# Mutating a nanobody against TorD

The surface this nanobody covers is mostly helical, with short stretches of loop alongside, and mixes small, hydrophobic and charged side chains. It belongs to the cytoplasmic chaperone TorD from Enterobacterales, and the sequence shown may be a single domain of that protein.

Target: MGKPMTTELSALKEAIALAGSQSELARRISKLTCTNVKQQQVWNWVNRSQKTPSKHVIAIESVTGVSRSKLRPDLYPS

Starting nanobody: QVQLVESGGGSVQPGESLRLSCQASGRLDSLYAIAWYRQAPGKQRELVARIGISGGTIYGDSAWGRFTISRDNTRNTVYLQMTSLNVEDTAVYYCNGLGYLSPNSPDLEEYWGRGTQVTVSS

Predicted structure:
């Protein structure tokens, strides 16, 4: 039986859906932060880390509107 | 497993407003975002606006601050408020949903409504 989906993973999956795809989320983060985030990194966040990396939380909130407290409640309690 | 039904389309004159509605039904817990797309004759379908389950929004270039997406969770309905309409806004407007088949699935699934016609002409 798989493990229950966490609030953090659910928020990350919402951010991906808001962007439309993992590739588009990566593109929007890269544009905002002047970096080179790739689709593969977003895939790893979902499938391996199962949470948003702390360094990208604010950027993802900015490009999608998904709140930092939902993406990482351990870092940004509400 | 998700059905999307658009309404509110019609014919209007330039400068007028319309509000489109998209009613969602079925497995709503699987939906993570709902969007409006449009397709004008001879053009490719384009994103107008998208709204997430927690209220985040993304707008396409065609909205230009004239269109607002919103949702009413009590009615499972997403709205597109369109103002200052012009003839270039003439298109079929489609409701689109993005969700996941299961909590463990990494892959987004798309759902489409049948569309509602908006015609702007003098």
């Amino acid at each position: 039986m798989g493990k229950p989906m966490t609030t953090e993973l659910s928020a990350l999956k919402e951010a991906i859906a808001l962007a439309g795809s993992q590739s588009e989320l990566a593109r929007r983060i890269s544009k905002l932060t002047c970096t080179n985030v790739k689709q593969q990194q977003v895939w790893n966040w979902v499938n391996r880390s199962q949470k948003t990396p702390s360094k990208h939380v604010i950027a993802i909130e900015s490009v999608t509107g998904v709140s930092r407290s939902k993406l990482r409640p351990d870092l940004y309690p509400s | 497993q998700v059905q999307l039904v658009e309404s509110g389309g019609g014919s209007v004159q330039p400068g007028e407003s319309l509000r489109l509605s998209c009613q969602a039904s079925g497995r709503l817990d699987s939906l993570y975002a709902i969007a409006w797309y449009r397709q004008a004759p001879g053009k490719q379908r384009e994103l107008v606006a998208r709204i997430g389950i927690s209220g985040g929004t993304i707008y396409g270039d065609s909205a230009w601050g004239r269109f607002t997406i919103s949702r009413d969770n009590t009615r499972n309905t997403v709205y597109l408020q369109m103002t200052s309409l012009n003839v270039e806004d003439t298109a079929v407007y489609y409701c689109n949903g993005l969700g996941y088949l299961s909590p463990n699935s990494p892959d987004l699934e798309e759902y489409w409504g049948r569309g509602t016609q908006v015609t702007v002409s003098s």

All structures here are computed, and every effect on binding is a judgment drawn from a model's assessment of the interface, not a measurement. Numbering runs sequentially along each chain, without an antibody scheme. Each design mutates the incumbent, the best binder so far, and its mutations carry forward only if it takes over that role.

## Glutamate in place of Tyr32, tyrosine in place of Arg50

The binder's Tyr32, in CDR1, rests against target Ser10, Lys13 and Glu14. Its Arg50, in CDR2, touches target Leu18 and hydrogen-bonds to that residue's backbone. What follows from changing both?

Prediction: The pair is expected to hurt badly, and no reliable binding arrangement emerges. Glutamate may repel target Glu14, and tyrosine may miss arginine's hydrogen bond, but their effects cannot be separated.

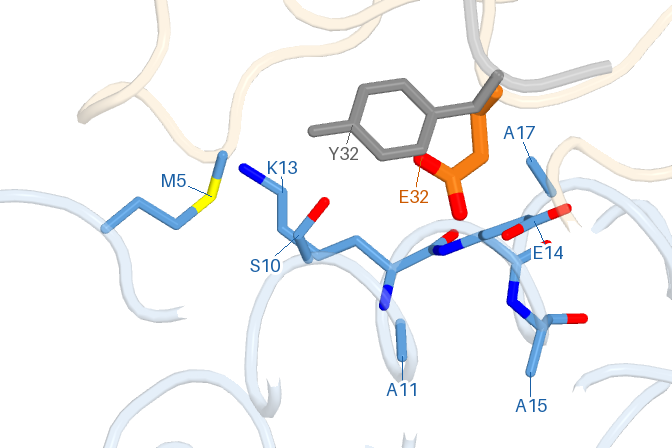
Glutamate in place of Tyr32, overlaid on the earlier pose near target Ser10, Lys13 and Glu14, with the old side chain gray, the new one orange and target residues blue. Throughout, dashed lines are the polar contacts of just the one model drawn; the text goes by what most predictions agree on, which may be fewer bonds.

## Tryptophan in place of Arg50

Can tryptophan stand in for the binder's arginine against target Leu18?

Prediction: This is a far poorer predicted binder, with no trustworthy pose. A rigid ring probably cannot reach the target backbone as arginine's flexible, hydrogen-donating side chain does, which would also fit the earlier tyrosine.

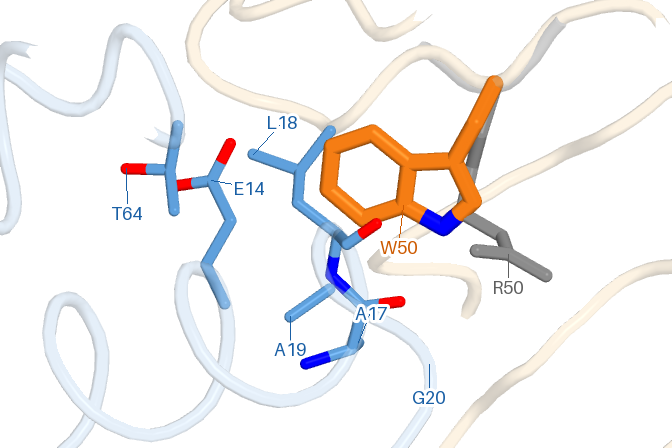
Tryptophan in place of Arg50, overlaid on the earlier pose near target Ala17, Leu18 and Ala19.

## Glutamine in place of Ile58

The binder's Ile58, in CDR2, lies against target Leu18 and Arg28. How does a polar side chain fare here?

Prediction: Glutamine is predicted to diminish binding sharply, leaving the complex uncertain. Its amide is probably a poor partner for the hydrocarbon side chain of Leu18.

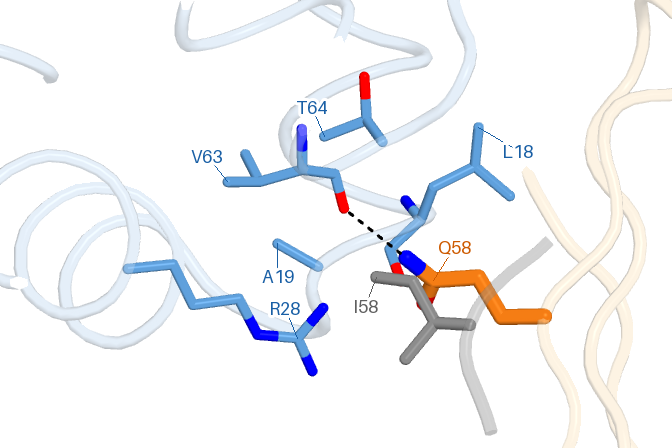
Glutamine in place of Ile58, with target Leu18, Arg28 and Thr64.

## Valine in place of Ile58

Valine is branched and hydrophobic like isoleucine, but one carbon smaller. What does it do beside target Leu18 and Arg28?

Prediction: Expected binding is about the same, so the incumbent stays. Valine keeps Leu18 and touches Thr64 instead of Arg28, suggesting that hydrophobic contact with Leu18 matters more than reach.

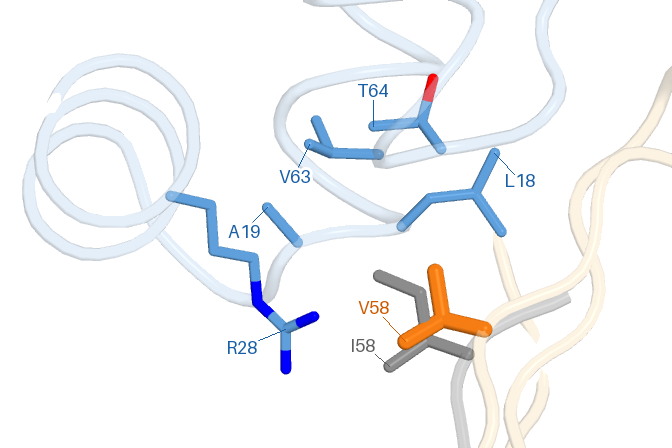
Valine in place of Ile58, with target Leu18, Arg28 and Thr64.

## Glutamine in place of Tyr100

In CDR3, the binder's Tyr100 lies against target Lys13 and hydrogen-bonds to its backbone. Can another hydrogen-bonding residue do this job?

Prediction: The mutation is expected to hurt severely, and the binder is not placed with confidence. Glutamine likely lacks the combination of a broad ring and a hydroxyl held in position.

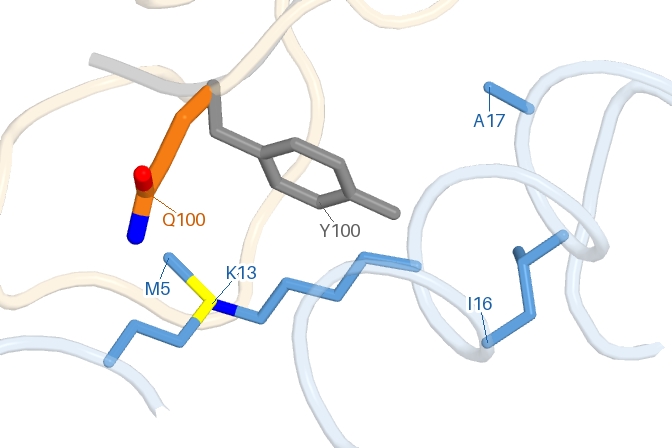
Glutamine in place of Tyr100, with target Lys13, Ile16 and Ala17.

## Valine in place of Leu98, tryptophan in place of Pro103

Both positions are in CDR3. Leu98 covers target Ala17 and Gly20, while the backbone of Pro103 hydrogen-bonds to target Lys13. What happens when one shrinks and the other grows?

Prediction: The design is a poorer predicted binder. Valine keeps Ala17 but loses Gly20, and tryptophan retains the Lys13 bond while reaching target Gly2 and Lys3. The binder's Pro106 gains a backbone hydrogen bond to target Gln22, but its Ser105 loses one to Lys13. Either a shorter reach or a loop loosened without proline could be responsible.

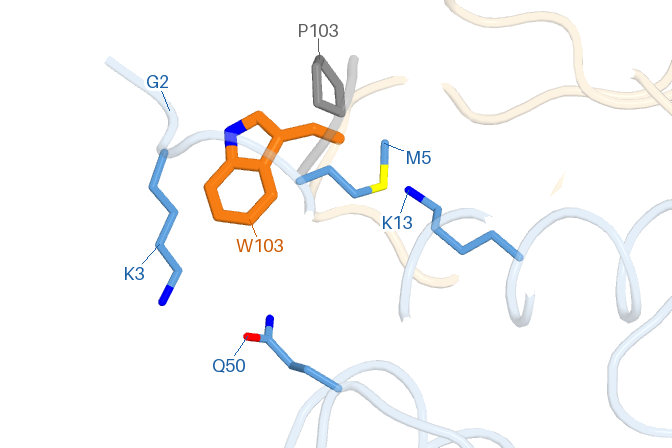
Tryptophan in place of Pro103, with target Gly2, Lys3 and Lys13.

## Methionine in place of Tyr32, aspartate in place of Ser54

The binder's Tyr32 meets target Ser10, Lys13 and Glu14. Ser54, in CDR2, hydrogen-bonds to Glu14 through backbone and side chain, and touches target Lys70. How does this pair fare?

Prediction: The mutations are predicted to diminish binding greatly, and no dependable pose results. Aspartate would bring a negative charge up to Glu14, and methionine gives up a flat ring, so either may contribute.

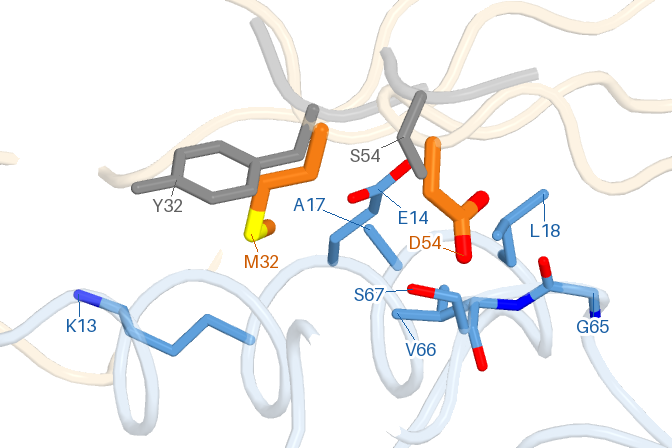
Methionine in place of Tyr32 and aspartate in place of Ser54, overlaid on the earlier pose near target Lys13, Glu14 and Leu18.

## Phenylalanine in place of Leu98

What does a larger hydrophobic residue do where the binder's leucine covers target Ala17 and Gly20?

Prediction: Phenylalanine is expected to hurt, although it touches the same residues. Elsewhere the binder's Ala33 gains target Leu18, Ser54 gains a backbone hydrogen bond to target Lys70, and Ile58 loses target Arg28. The ring may nudge the binder, but these contacts offer no clear explanation.

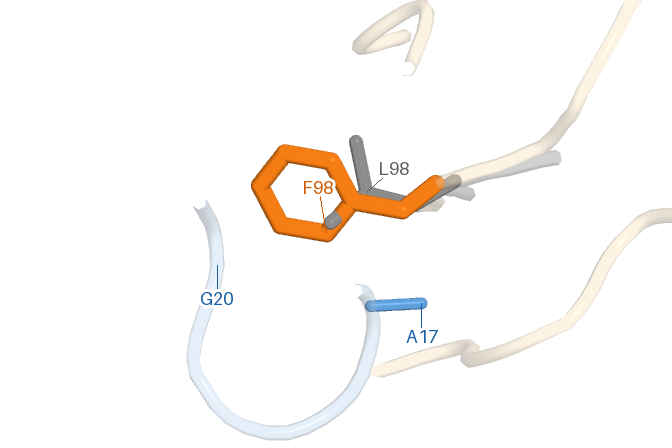
Phenylalanine in place of Leu98, with target Ala17 and Gly20.

## Alanine in place of Gly56, aspartate in place of Asn104

The binder's Gly56, in CDR2, only grazes target Leu18, Thr64 and Gly65. Asn104, in CDR3, is similarly loose against target Gly2, Lys3 and Lys13. What comes of mutating both?

Prediction: This is a much better predicted binder and becomes the incumbent. Alanine settles against target Gly65 and Val66, aspartate just brushes target Asn47, and the binder's Ile58 loses target Arg28. The added methyl may fill a gap, and the negative charge may suit nearby lysines, but neither mutation can be credited alone.

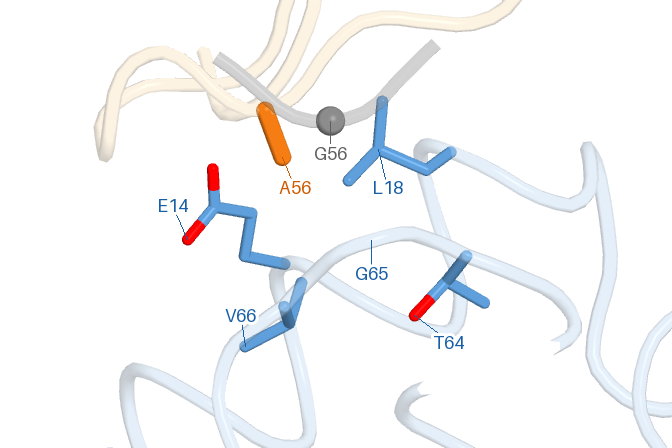
Alanine in place of Gly56, with target Thr64, Gly65 and Val66.

## Glutamate in place of Tyr32, leucine in place of Tyr100

In the new incumbent, Tyr32 touches target Lys13 and Glu14, while Tyr100 lies against Lys13 and bonds to its backbone. What if both rings are replaced?

Prediction: Expected binding is far poorer. Glutamate touches target Ala17 instead of its former neighbors, and leucine keeps Lys13 but loses the hydrogen bond. Aromatic cover of this helix probably matters, though the share of each position is unknown.

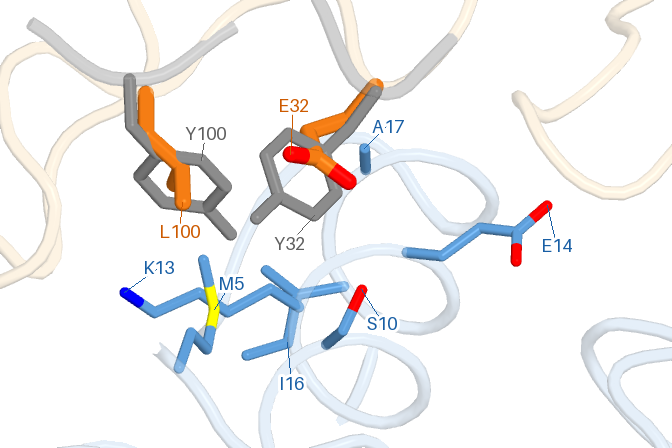
Glutamate in place of Tyr32 and leucine in place of Tyr100, with target Lys13, Glu14 and Ala17.

## Phenylalanine in place of Ala33

The binder's Ala33, in CDR1, sits against target Ala17. What does a large ring do here?

Prediction: It is expected to hurt greatly, with no convincing complex formed. The facing alanines probably leave too little room for it.

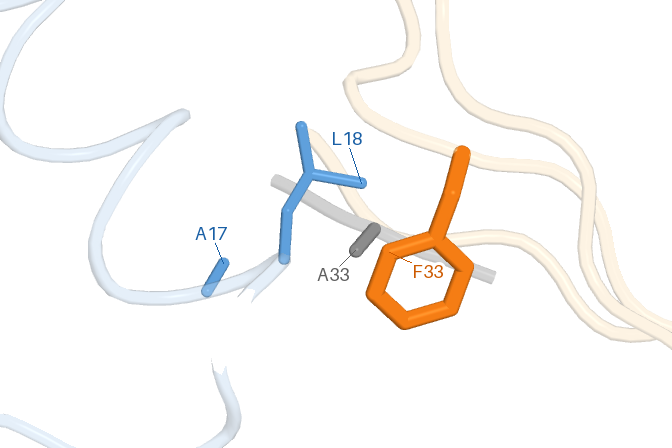
Phenylalanine in place of Ala33, with target Ala17 and Leu18.

## Leucine in place of Ile53

In CDR2, the binder's Ile53 leans on target Glu14 and hydrogen-bonds to it through the backbone. Does the position of the branch matter?

Prediction: Leucine is expected neither to help nor to hurt appreciably, and is not kept. The backbone bond survives while the packing against Glu14 lapses, so that particular contact seems dispensable.

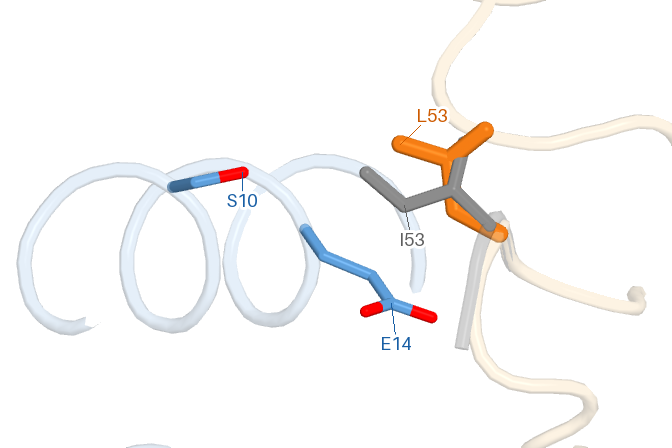
Leucine in place of Ile53, with target Ser10 and Glu14.

## Serine in place of Ile53

How does a small polar residue compare with the binder's isoleucine against target Glu14?

Prediction: Serine is predicted to diminish binding steeply. It keeps the backbone bond, and the binder's Ser54 picks up target Lys70. Leucine also lost the Glu14 packing, so contacts do not explain the difference. Hydrophobic bulk may support the loop or shield the bond from water.

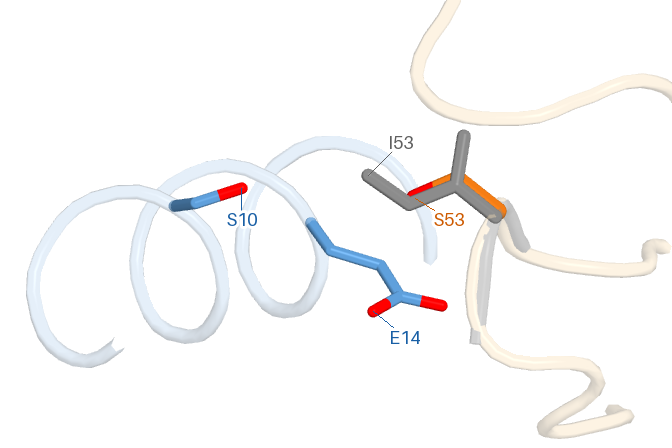
Serine in place of Ile53, with target Ser10 and Glu14.

## Valine in place of Ile58, alongside Ala56 and Asp104

The incumbent's Ile58 now touches target Leu18 and Thr64. What does valine do in this setting?

Prediction: This time it is expected to help, and the design becomes the incumbent. Its partners are unchanged, so contacts do not account for the gain. The smaller side chain may fit better with Ala56 nearby, which would explain why it was neutral before.

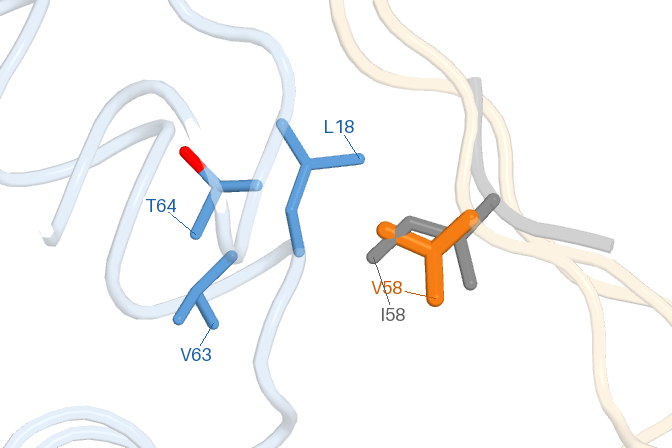
Valine in place of Ile58, with target Leu18, Val63 and Thr64.

## Glutamine in place of Leu108

The binder's Leu108, in CDR3, nestles against target Ile16 and Ala17. What does an amide of similar size do?

Prediction: The result is a far poorer predicted binder. Glutamine only skims target Ile16, Ala17, Gly20 and Ser21. The binder's Tyr32 gains target Ser10, but Ala56 loses target Val66, and Tyr100 and Pro106 lose their hydrogen bonds to target Lys13 and Gln22, respectively. Leucine probably anchors CDR3 on a hydrophobic patch.

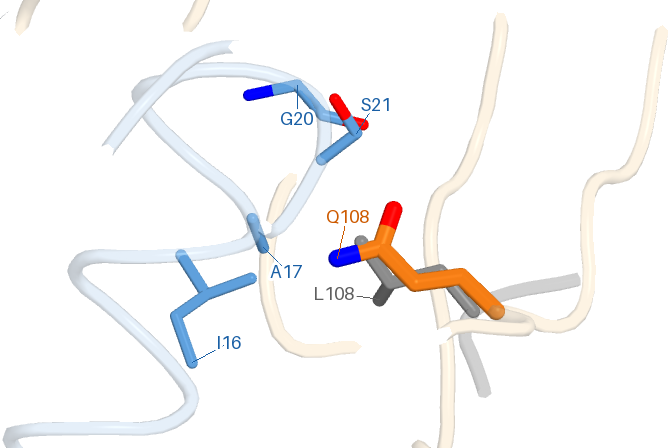
Glutamine in place of Leu108, with target Ile16, Ala17, Gly20 and Ser21.

## Tryptophan in place of Tyr32

The incumbent's Tyr32 rests on target Lys13 and Glu14. How does a larger ring system fare?

Prediction: Tryptophan is predicted to boost binding and is kept. It retains both neighbors and adds target Met5 and Ser10, so its broader face probably covers more of the helix and the adjoining loop.

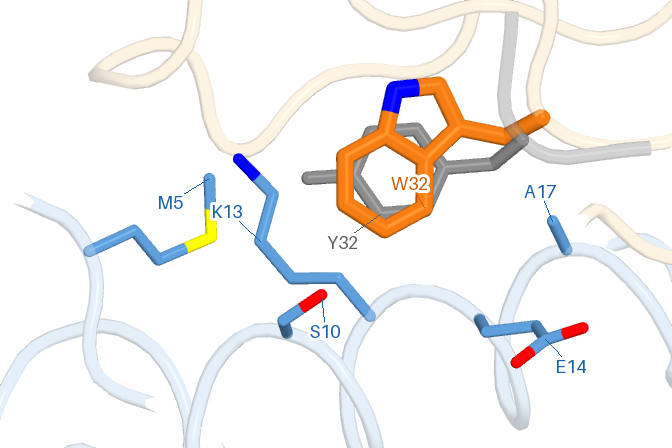
Tryptophan in place of Tyr32, with target Met5, Ser10, Lys13 and Glu14.

## What the predictions favor on this target

The best design carries Trp32, Ala56, Val58 and Asp104. It is a far better predicted binder than the start, with a confidently modelled interface.

Final nanobody: QVQLVESGGGSVQPGESLRLSCQASGRLDSLWAIAWYRQAPGKQRELVARIGISGATVYGDSAWGRFTISRDNTRNTVYLQMTSLNVEDTAVYYCNGLGYLSPDSPDLEEYWGRGTQVTVSS

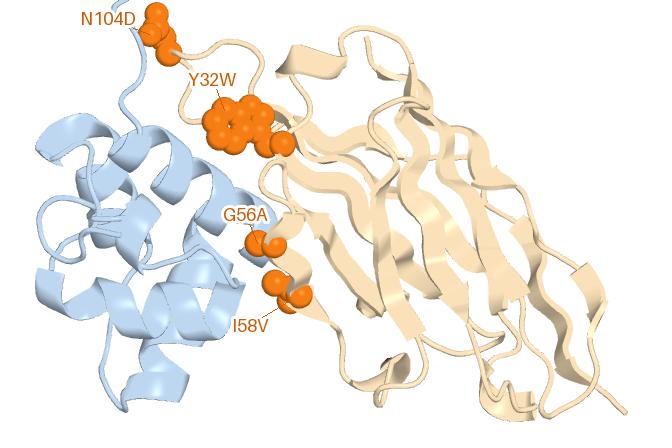
The whole final complex, with the target pale blue, the binder pale orange and the side chains that differ from the start as orange spheres.

The interface centers on the target helix from Ser10 to Leu18. Over its Lys13 and Glu14, the predictions favor aromatic binder residues: tryptophan at 32 and tyrosine at 100. They also favor keeping the binder's hydrogen bonds, from Arg50 to the backbone of target Leu18, from Ser54 to Glu14, and from the CDR3 backbone to Lys13.

Hydrophobic positions on the binder need the appropriate size: alanine at 33, isoleucine or leucine at 53, valine at 58, and leucine at 98 and 108. Ala56 and Asp104 are supported only as a pair.

The predictions argue against rings at binder positions 33, 50 and 98, glutamine at 58, 100 and 108, and serine at 53. Acidic residues at 32 or 54, beside target Glu14, also look unfavorable, though they appear only in combination with other mutations.